Fitting a minibinder to a DUF3168 domain-containing protein

An isoleucine sits on a long loop of our target, a DUF3168 domain-containing protein from unclassified Autographiviridae. Nearby lie a leucine, tyrosines and arginines, so the site offers both greasy and charged partners to our helical, 87-residue minibinder. All structures and binding effects here are model predictions, and experiments might show otherwise.

Target sequence: MARDVSNFIRISIPVSVLRTEPVHEAVKTLTAAAGGGTSWSADGAWFDSEDNLHSESVRVFVWNFHTDDYGKVDAAARQLVERLFEAGEKAVLKERNYDLGIAERARTVPGYAARMLFAPTKH

Starting binder: DPDLDLLEKRALEFVEVNHDDPDDLLFMAEVLSNFARVVRDRVLREAAEEQARVFREAAREGLSEEEIKRRLRAVIRKYSAIRRAEQ

Predicted structure:
């Protein structure tokens, strides 16, 4: 029987940090929590404060999951973001869609958010 | 009431992971508000709206995880009693 996996989390990870053990293990943990994931290669580009163009190779990961799994998936995603900051990333783009999965008879209006998460300032 | 129980479960599970970030709390408030706009069941709609207000208050006031949970449970207790009274 098909399972409704309308929730998702999407995170872009620079290739340079993806193969480090803490990030790799965090990706595996999130994939297991979600019951699978999809990824593809992409290039990110952005301008710094001096208007210099930067680009980097990233791997975009998407994990779709059932709402019953939200707690463990979201916790694993938070851990992955933390590992990315520990690996030196200053900002992480995280996208998510959340579906409460409550009223099957009612049209679901998902809650979508895309956020740039910034590494905490050390003191 | 299974729908109210599930609404409570979802909100409490979200707080367990996301209680310390105001933007996460506001995100859940938006999710609950969007759900309330499409739900036809008046009791469930009103419960979701009141939970959304709890999340907005939590974000604004920096409420602790336990206080947020206490308020969310109180919302569901209130609307469960209303549902029973209307049956």

The starting binder meets the site mainly with its first two helices. Each mutant is built from the working design, the best so far, and compared with it. Substitutions are always in the binder.

1. Problem: What does Val17→Asp + Asp24→Met do to the predicted strength of the complex? Solution: Nothing notable, so the working design stands. Val17, in helix 1, packs on target Gly71, Asp74 and Ala75. Aspartate loses this and puts a like charge near Asp74, but keeps the backbone hydrogen bond to target Arg78. In helix 2, Met24 trades salt bridges with target Arg78 and Arg96 for packing on Arg96. The contacts do not explain why these losses cost so little.

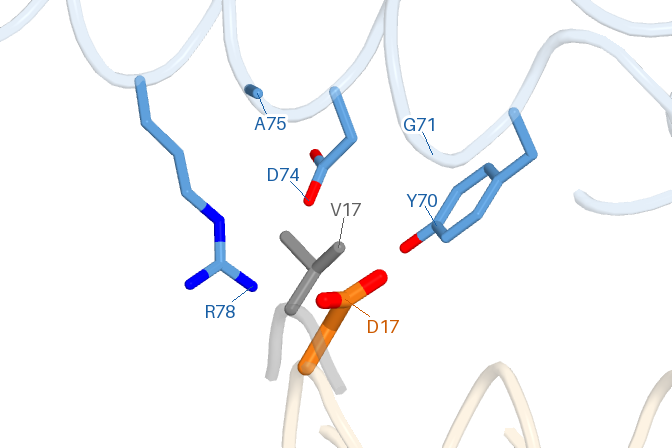
Val17→Asp beside target Gly71, Asp74, Ala75 and Arg78, with the old side chain gray, the new one orange and target residues blue. Dashes in these pictures mark polar contacts in a single prediction; some don't hold up in repeat predictions, and the text doesn't count them.

2. Problem: If Arg10→Tyr + Phe27→Gln + Val31→Ser were made, would predicted binding suffer? Solution: Yes, severely, and the mutant is dropped. Arg10, in helix 1, forms a salt bridge with target Asp68, packs on Thr67 and Leu100, and hydrogen-bonds to the Leu100 backbone. In helix 2, Phe27 lies on target Arg96, Tyr98, Gly111 and Ala113, and Val31 on Tyr98 and Leu100. The mutant cannot be placed reliably. Losing a charge pair and two hydrophobic side chains probably hurts, but we cannot divide the blame.

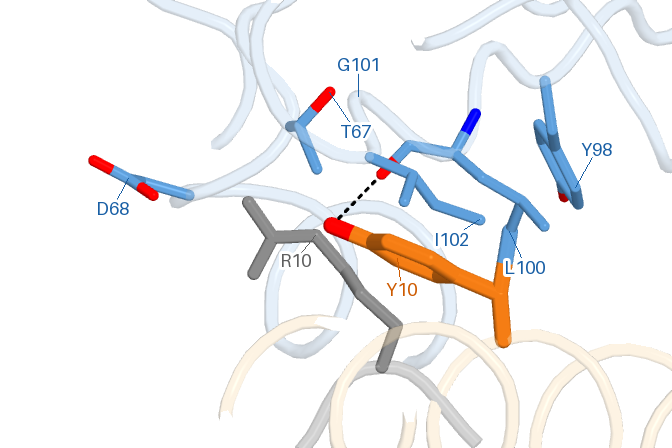
Arg10→Tyr with target Thr67, Asp68 and Leu100.

3. Problem: For Asp20→Glu, which way does predicted binding move? Solution: Neither way, and we keep aspartate. In the loop after helix 1, Asp20 pairs with target Arg78, whereas the longer glutamate finds no lasting partner. That salt bridge seems dispensable.

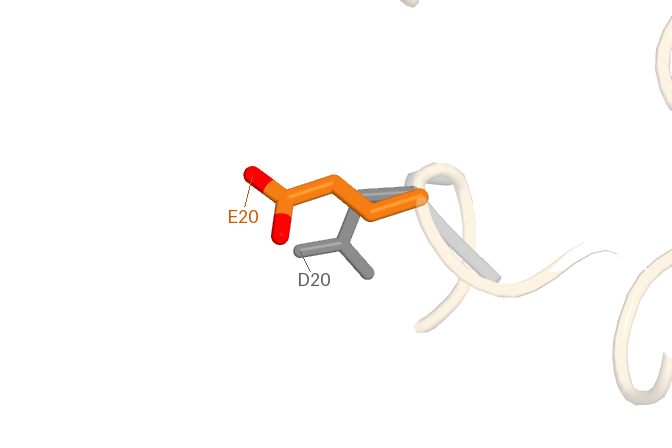
Asp20→Glu, with the old binder laid onto the new pose and no target residue near enough to draw.

4. Problem: Does Pro2→Arg + Asp24→Glu leave predicted binding unchanged? Solution: No, it goes up, and this becomes the working design. Position 2, at the start of helix 1, makes no stable target contact either way. Glu24 keeps the salt bridge to target Arg96 and exchanges Arg78 for Arg115, on which it also packs. Binder Phe27 gains contact with target Tyr112. Glutamate's extra reach is a plausible cause, though neither substitution is tested alone.

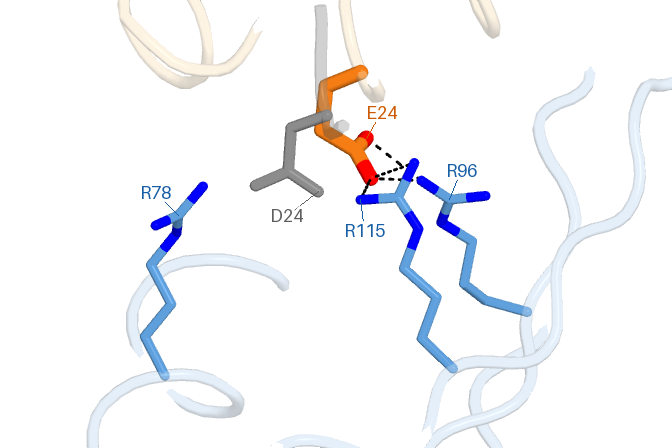
Asp24→Glu among target Arg78, Arg96 and Arg115.

5. Problem: Should Arg10→Leu + Phe14→Ile + Asp21→Gln bind worse than the working design? Solution: Yes, it is predicted to be far worse, and we leave it behind. Leucine cannot supply Arg10's salt bridge to target Asp68. Isoleucine removes the helix 1 ring that packs on target Tyr70 and Tyr98, and glutamine removes the loop charge that pairs with target Arg115. No dependable pose emerges, and any of these losses could be responsible.

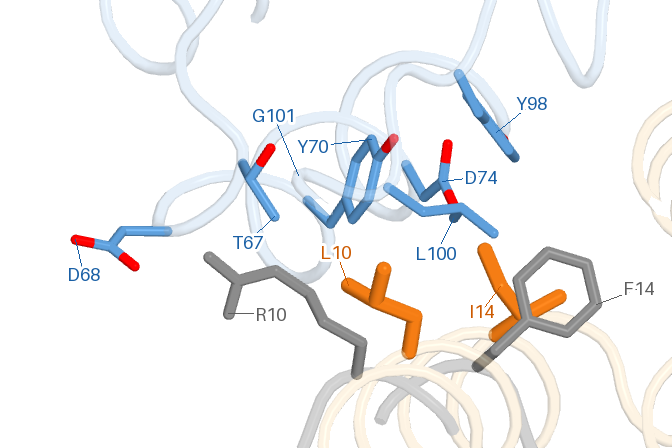
Arg10→Leu and Phe14→Ile with target Asp68, Tyr70, Tyr98 and Leu100.

6. Problem: Is Asp3→Gly + Val39→Leu expected to bind better or worse? Solution: Much worse, so neither substitution stays. Asp3, early in helix 1, rests on target Ile102, while Val39, in the loop after helix 2, only grazes target Glu104. The mutant's position on the target is uncertain. Glycine may fray the helix or leucine may crowd the loop, but such modest contacts hardly explain the fall.

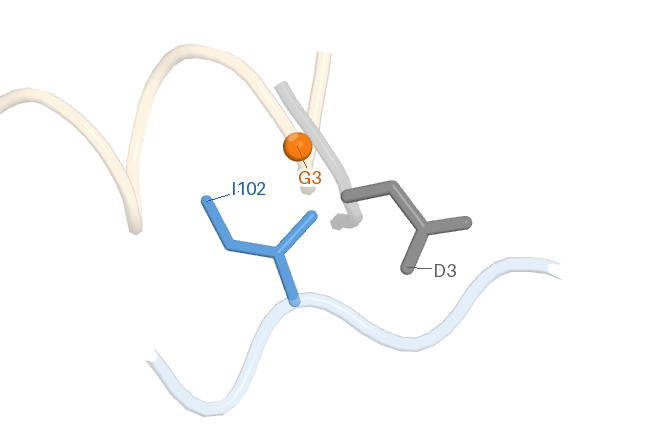
Asp3→Gly beside target Ile102.

7. Problem: What does Val17→Leu do to the computed strength of the complex? Solution: It strengthens it, and Leu17 joins the working design. Leucine keeps valine's packing on target Asp74 and its backbone hydrogen bond to Arg78, and also reaches Tyr70. The longer hydrophobic side chain probably helps by covering that ring, and leucine also suits a helix better than valine does.

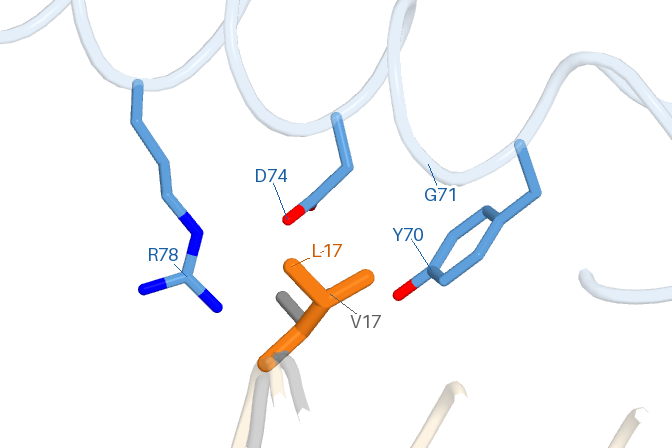
Val17→Leu with target Tyr70, Asp74 and Arg78.

8. Problem: If Glu13→Ala were made, would predicted binding suffer? Solution: Yes, greatly, so glutamate stays. Glu13, in helix 1, merely brushes target Tyr70 and Gly71. Alanine loses that touch, and binder Phe27 loses target Tyr112. These small changes leave so large a drop unexplained.

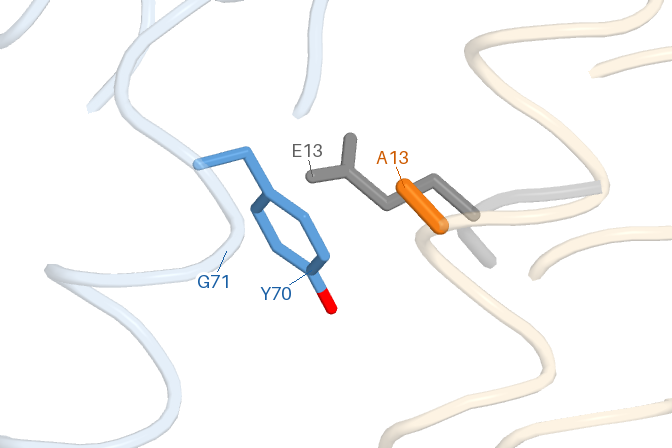
Glu13→Ala near target Tyr70 and Gly71.

9. Problem: For Asn18→Gln + Phe27→Val + Val31→Ser, which way does computed binding move? Solution: Steeply downward, and the mutant is set aside. Asn18, in helix 1, hydrogen-bonds to target Tyr70 and Arg78, and a longer amide might miss them. Smaller side chains at 27 and 31 would cover less of the target around Tyr98. With no trustworthy pose, both ideas remain inferences.

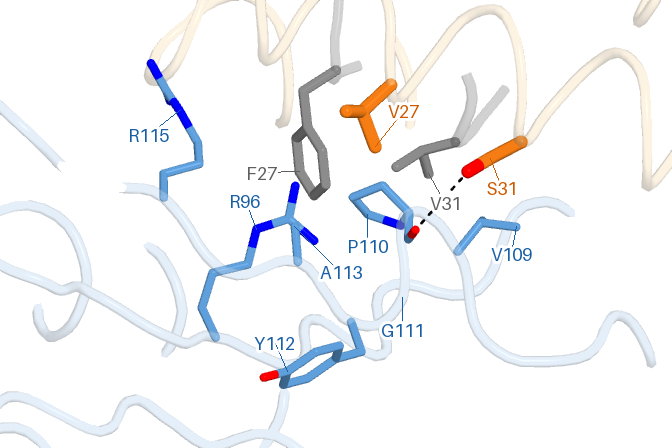
Phe27→Val and Val31→Ser with target Arg96, Gly111, Tyr112 and Ala113.

10. Problem: Does Phe27→Asn + Leu44→Val leave predicted binding unchanged? Solution: No, it goes down, and the working design stands. Asn27 offers a hydrogen bond to target Arg96 in place of the ring's broad packing from Arg96 to Ala113. In helix 3, Val44 loses leucine's faint touch on target Ile102. The missing ring is the likelier cause, since every mutant lacking it fares worse, though always with other substitutions present.

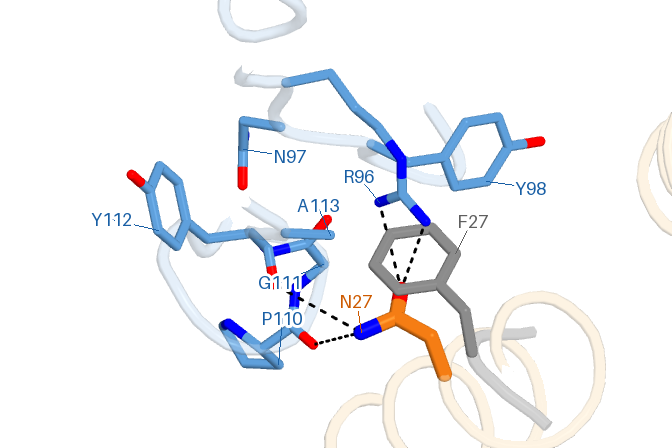
Phe27→Asn with target Arg96, Tyr98, Gly111, Tyr112 and Ala113.

11. Problem: Should Leu6→Glu + Leu17→Thr bind worse than the working design? Solution: Yes, the prediction is worse, so both leucines stay. Leu6, in helix 1, packs on target Ile102, which charged glutamate scarcely reaches. Thr17 hydrogen-bonds to target Asp74 and keeps the backbone bond to Arg78, but gives up packing on Tyr70 and Asp74. The new polar contact apparently cannot repay the hydrophobic cover lost at the two positions.

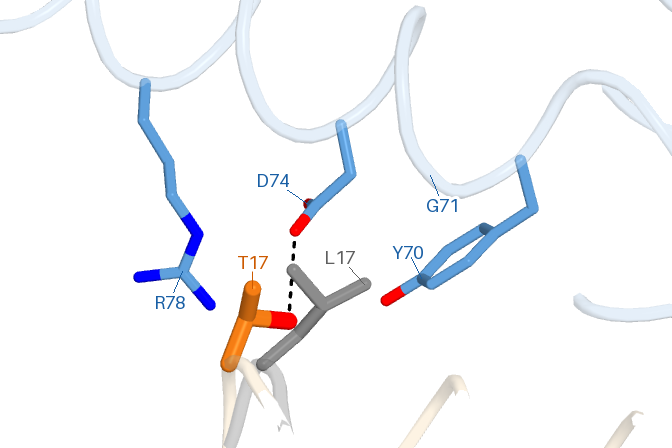
Leu17→Thr with target Tyr70, Asp74 and Arg78.

12. Problem: Is Asp23→Glu expected to bind better or worse? Solution: About the same, and it is not adopted here. Early in helix 2, glutamate keeps the backbone hydrogen bond to target Arg115 and adds a salt bridge to it. Perhaps water competes so well for these charges that the extra pair gains little.

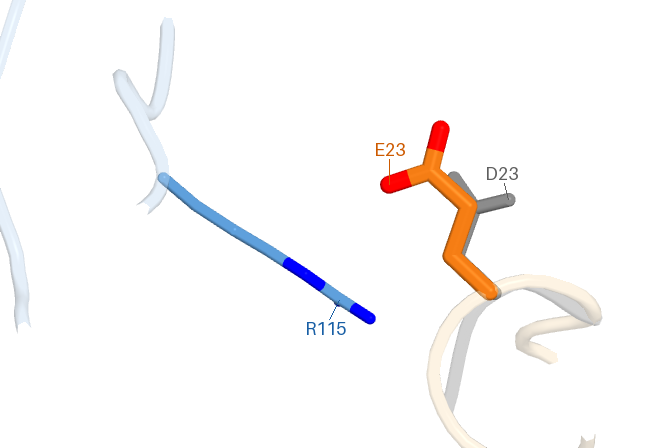
Asp23→Glu beside target Arg115.

13. Problem: What does Leu6→Arg + Phe14→His + Val38→Ile do to the predicted strength of the complex? Solution: It weakens it greatly, and nothing is carried forward. Arginine brings a charge where Leu6 meets target Ile102, and histidine puts a smaller, polar ring where Phe14 meets target Tyr70. Val38, late in helix 2, only skims the target loop from Ala106 to Val109. No convincing pose is found. The two polar replacements are reasonable suspects, but neither is isolated.

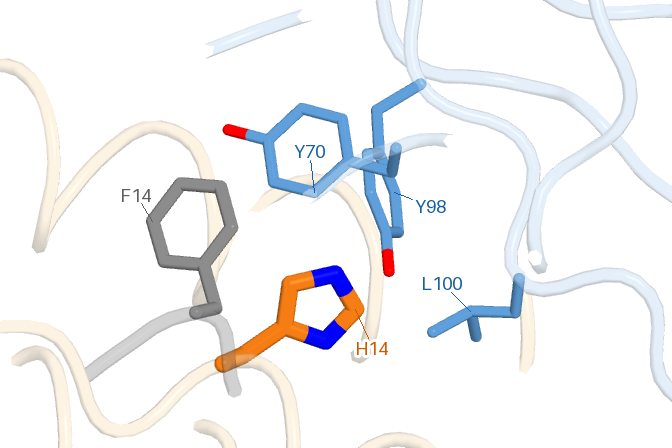
Phe14→His with target Tyr70, Tyr98 and Leu100, the mutant laid onto the earlier design's pose.

14. Problem: If Phe35→Ile were made, would computed binding suffer? Solution: Yes, badly, so phenylalanine stays. In helix 2, Phe35 spans target Leu100 and Ile102, whereas isoleucine reaches only Leu100. Binder Leu32 also loses Leu100, though Met28 gains it, and binder Asn18 loses its hydrogen bond to target Tyr70. A side chain branched close to the backbone may fit poorly here and unsettle its neighbours.

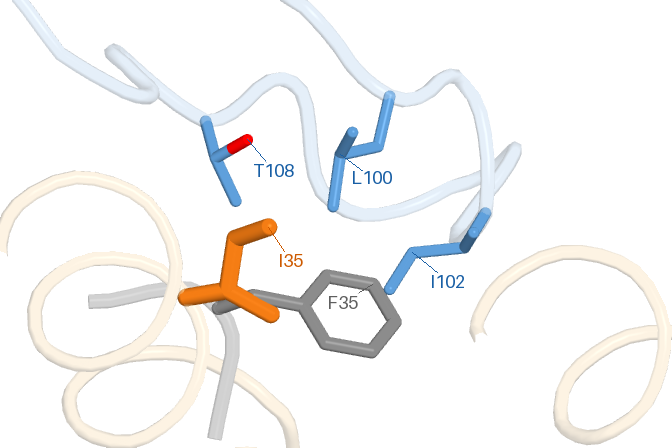
Phe35→Ile with target Leu100 and Ile102.

15. Problem: For Phe35→Leu + Ala85→Arg, which way does predicted binding move? Solution: There is no real change, and the working design stands. Position 85, in helix 4, stays clear of the target. Leu35, like isoleucine, packs on target Leu100 alone, so losing Ile102 is unlikely to explain the previous result by itself. Leucine's shape or its greater ease in a helix may make the difference, assuming Arg85 is not compensating.

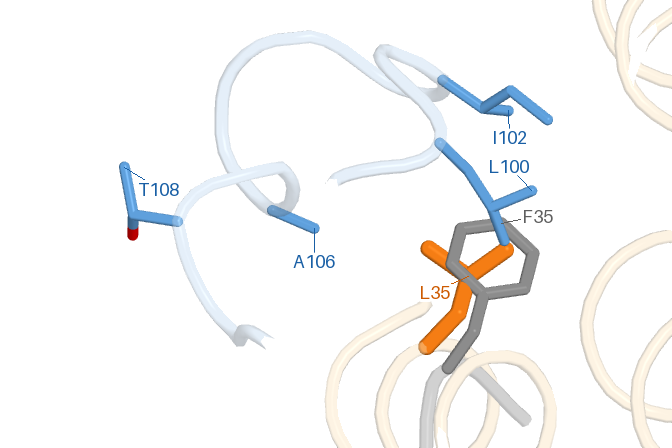
Phe35→Leu with target Leu100 and Ile102.

16. Problem: Does Asp23→Glu + Glu30→Arg + Leu32→Glu leave predicted binding unchanged? Solution: No, it goes up, and all three helix 2 substitutions enter the working design. Glu23 trades a backbone hydrogen bond with target Arg115 for packing and a salt bridge, and binder Asp21 pairs with Arg115 too. Arg30 hydrogen-bonds to the backbone of target Tyr112, where glutamate had no regular partner. Glu32 gives up leucine's packing on target Leu100. Since Asp23→Glu alone changes little, the gain probably needs at least one of the others, with Arg30's new bond a candidate.

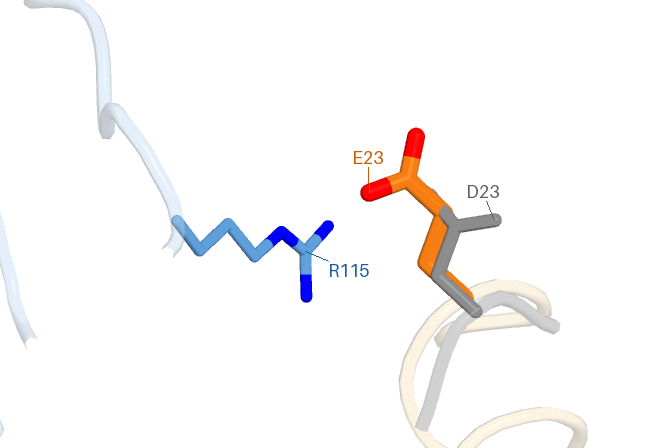
Asp23→Glu next to target Arg115.

17. Problem: Should Phe35→Ala bind worse than the working design? Solution: Yes, it is predicted to be far worse, and Phe35 is retained. Alanine hardly reaches target Leu100 and misses Ile102. Binder Leu6 also loses Ile102, although Leu44 gains it. A methyl group probably leaves empty the space that phenylalanine or leucine fills.

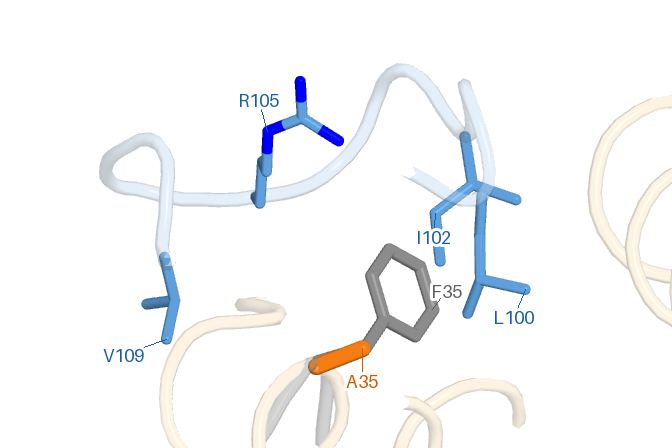
Phe35→Ala with target Leu100 and Ile102.

18. Problem: Is Asp3→Ala + Leu26→Phe expected to bind better or worse? Solution: Neither, so the working design stands. Asp3 packs on target Ile102 but sits near the like charge of Glu104. Alanine sheds the charge and most of the packing, which may cancel out. Position 26, in helix 2, has no settled target contact either way. The drop in mutant 6 therefore probably reflects glycine itself or Leu39 more than the loss of aspartate.

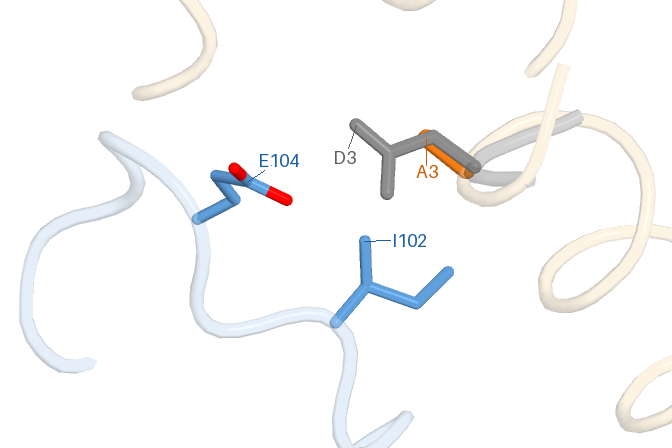
Asp3→Ala with target Ile102 and Glu104.

The best design overall is mutant 16, which carries Pro2→Arg + Val17→Leu + Asp23→Glu + Asp24→Glu + Glu30→Arg + Leu32→Glu. It is predicted to bind far better than the start, and its interface is modelled with confidence.

Final binder: DRDLDLLEKRALEFVELNHDDPEELLFMARVESNFARVVRDRVLREAAEEQARVFREAAREGLSEEEIKRRLRAVIRKYSAIRRAEQ

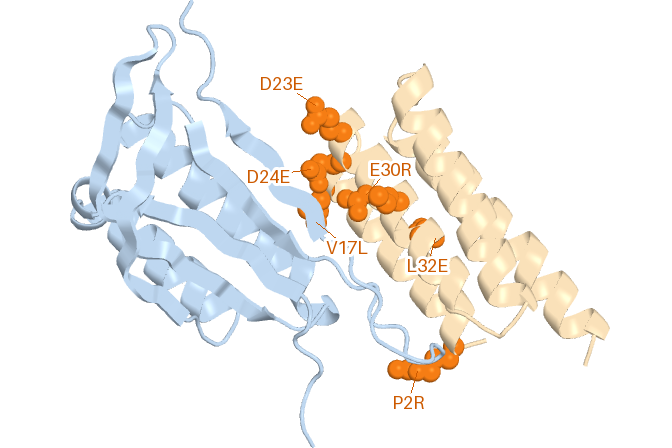
The whole final complex, with the target pale blue, the binder pale orange and side chains that differ from the start as orange spheres.

What, then, does this target want? The predictions favor hydrophobic cover for its Leu100 and Ile102, supplied by binder Leu6, Leu7, Val31 and especially position 35, where phenylalanine serves and leucine appears tolerated. They favor leucine at binder position 17 against target Tyr70. They also support keeping Phe14 beside that tyrosine, Phe27 over target Tyr98 and Ala113, and Arg10 paired with target Asp68, although these three are only ever changed in combination.

Around that core, the favored design meets target Arg96 and Arg115 with acidic side chains at binder positions 21, 23 and 24, and reaches the target Tyr112 backbone with Arg30. An added salt bridge alone need not help. The predictions argue against alanine or isoleucine at 35 and against trimming Glu13 to alanine, however slight its contacts look. Less directly, they discourage charges at 6 and small or polar side chains at 27 and 31.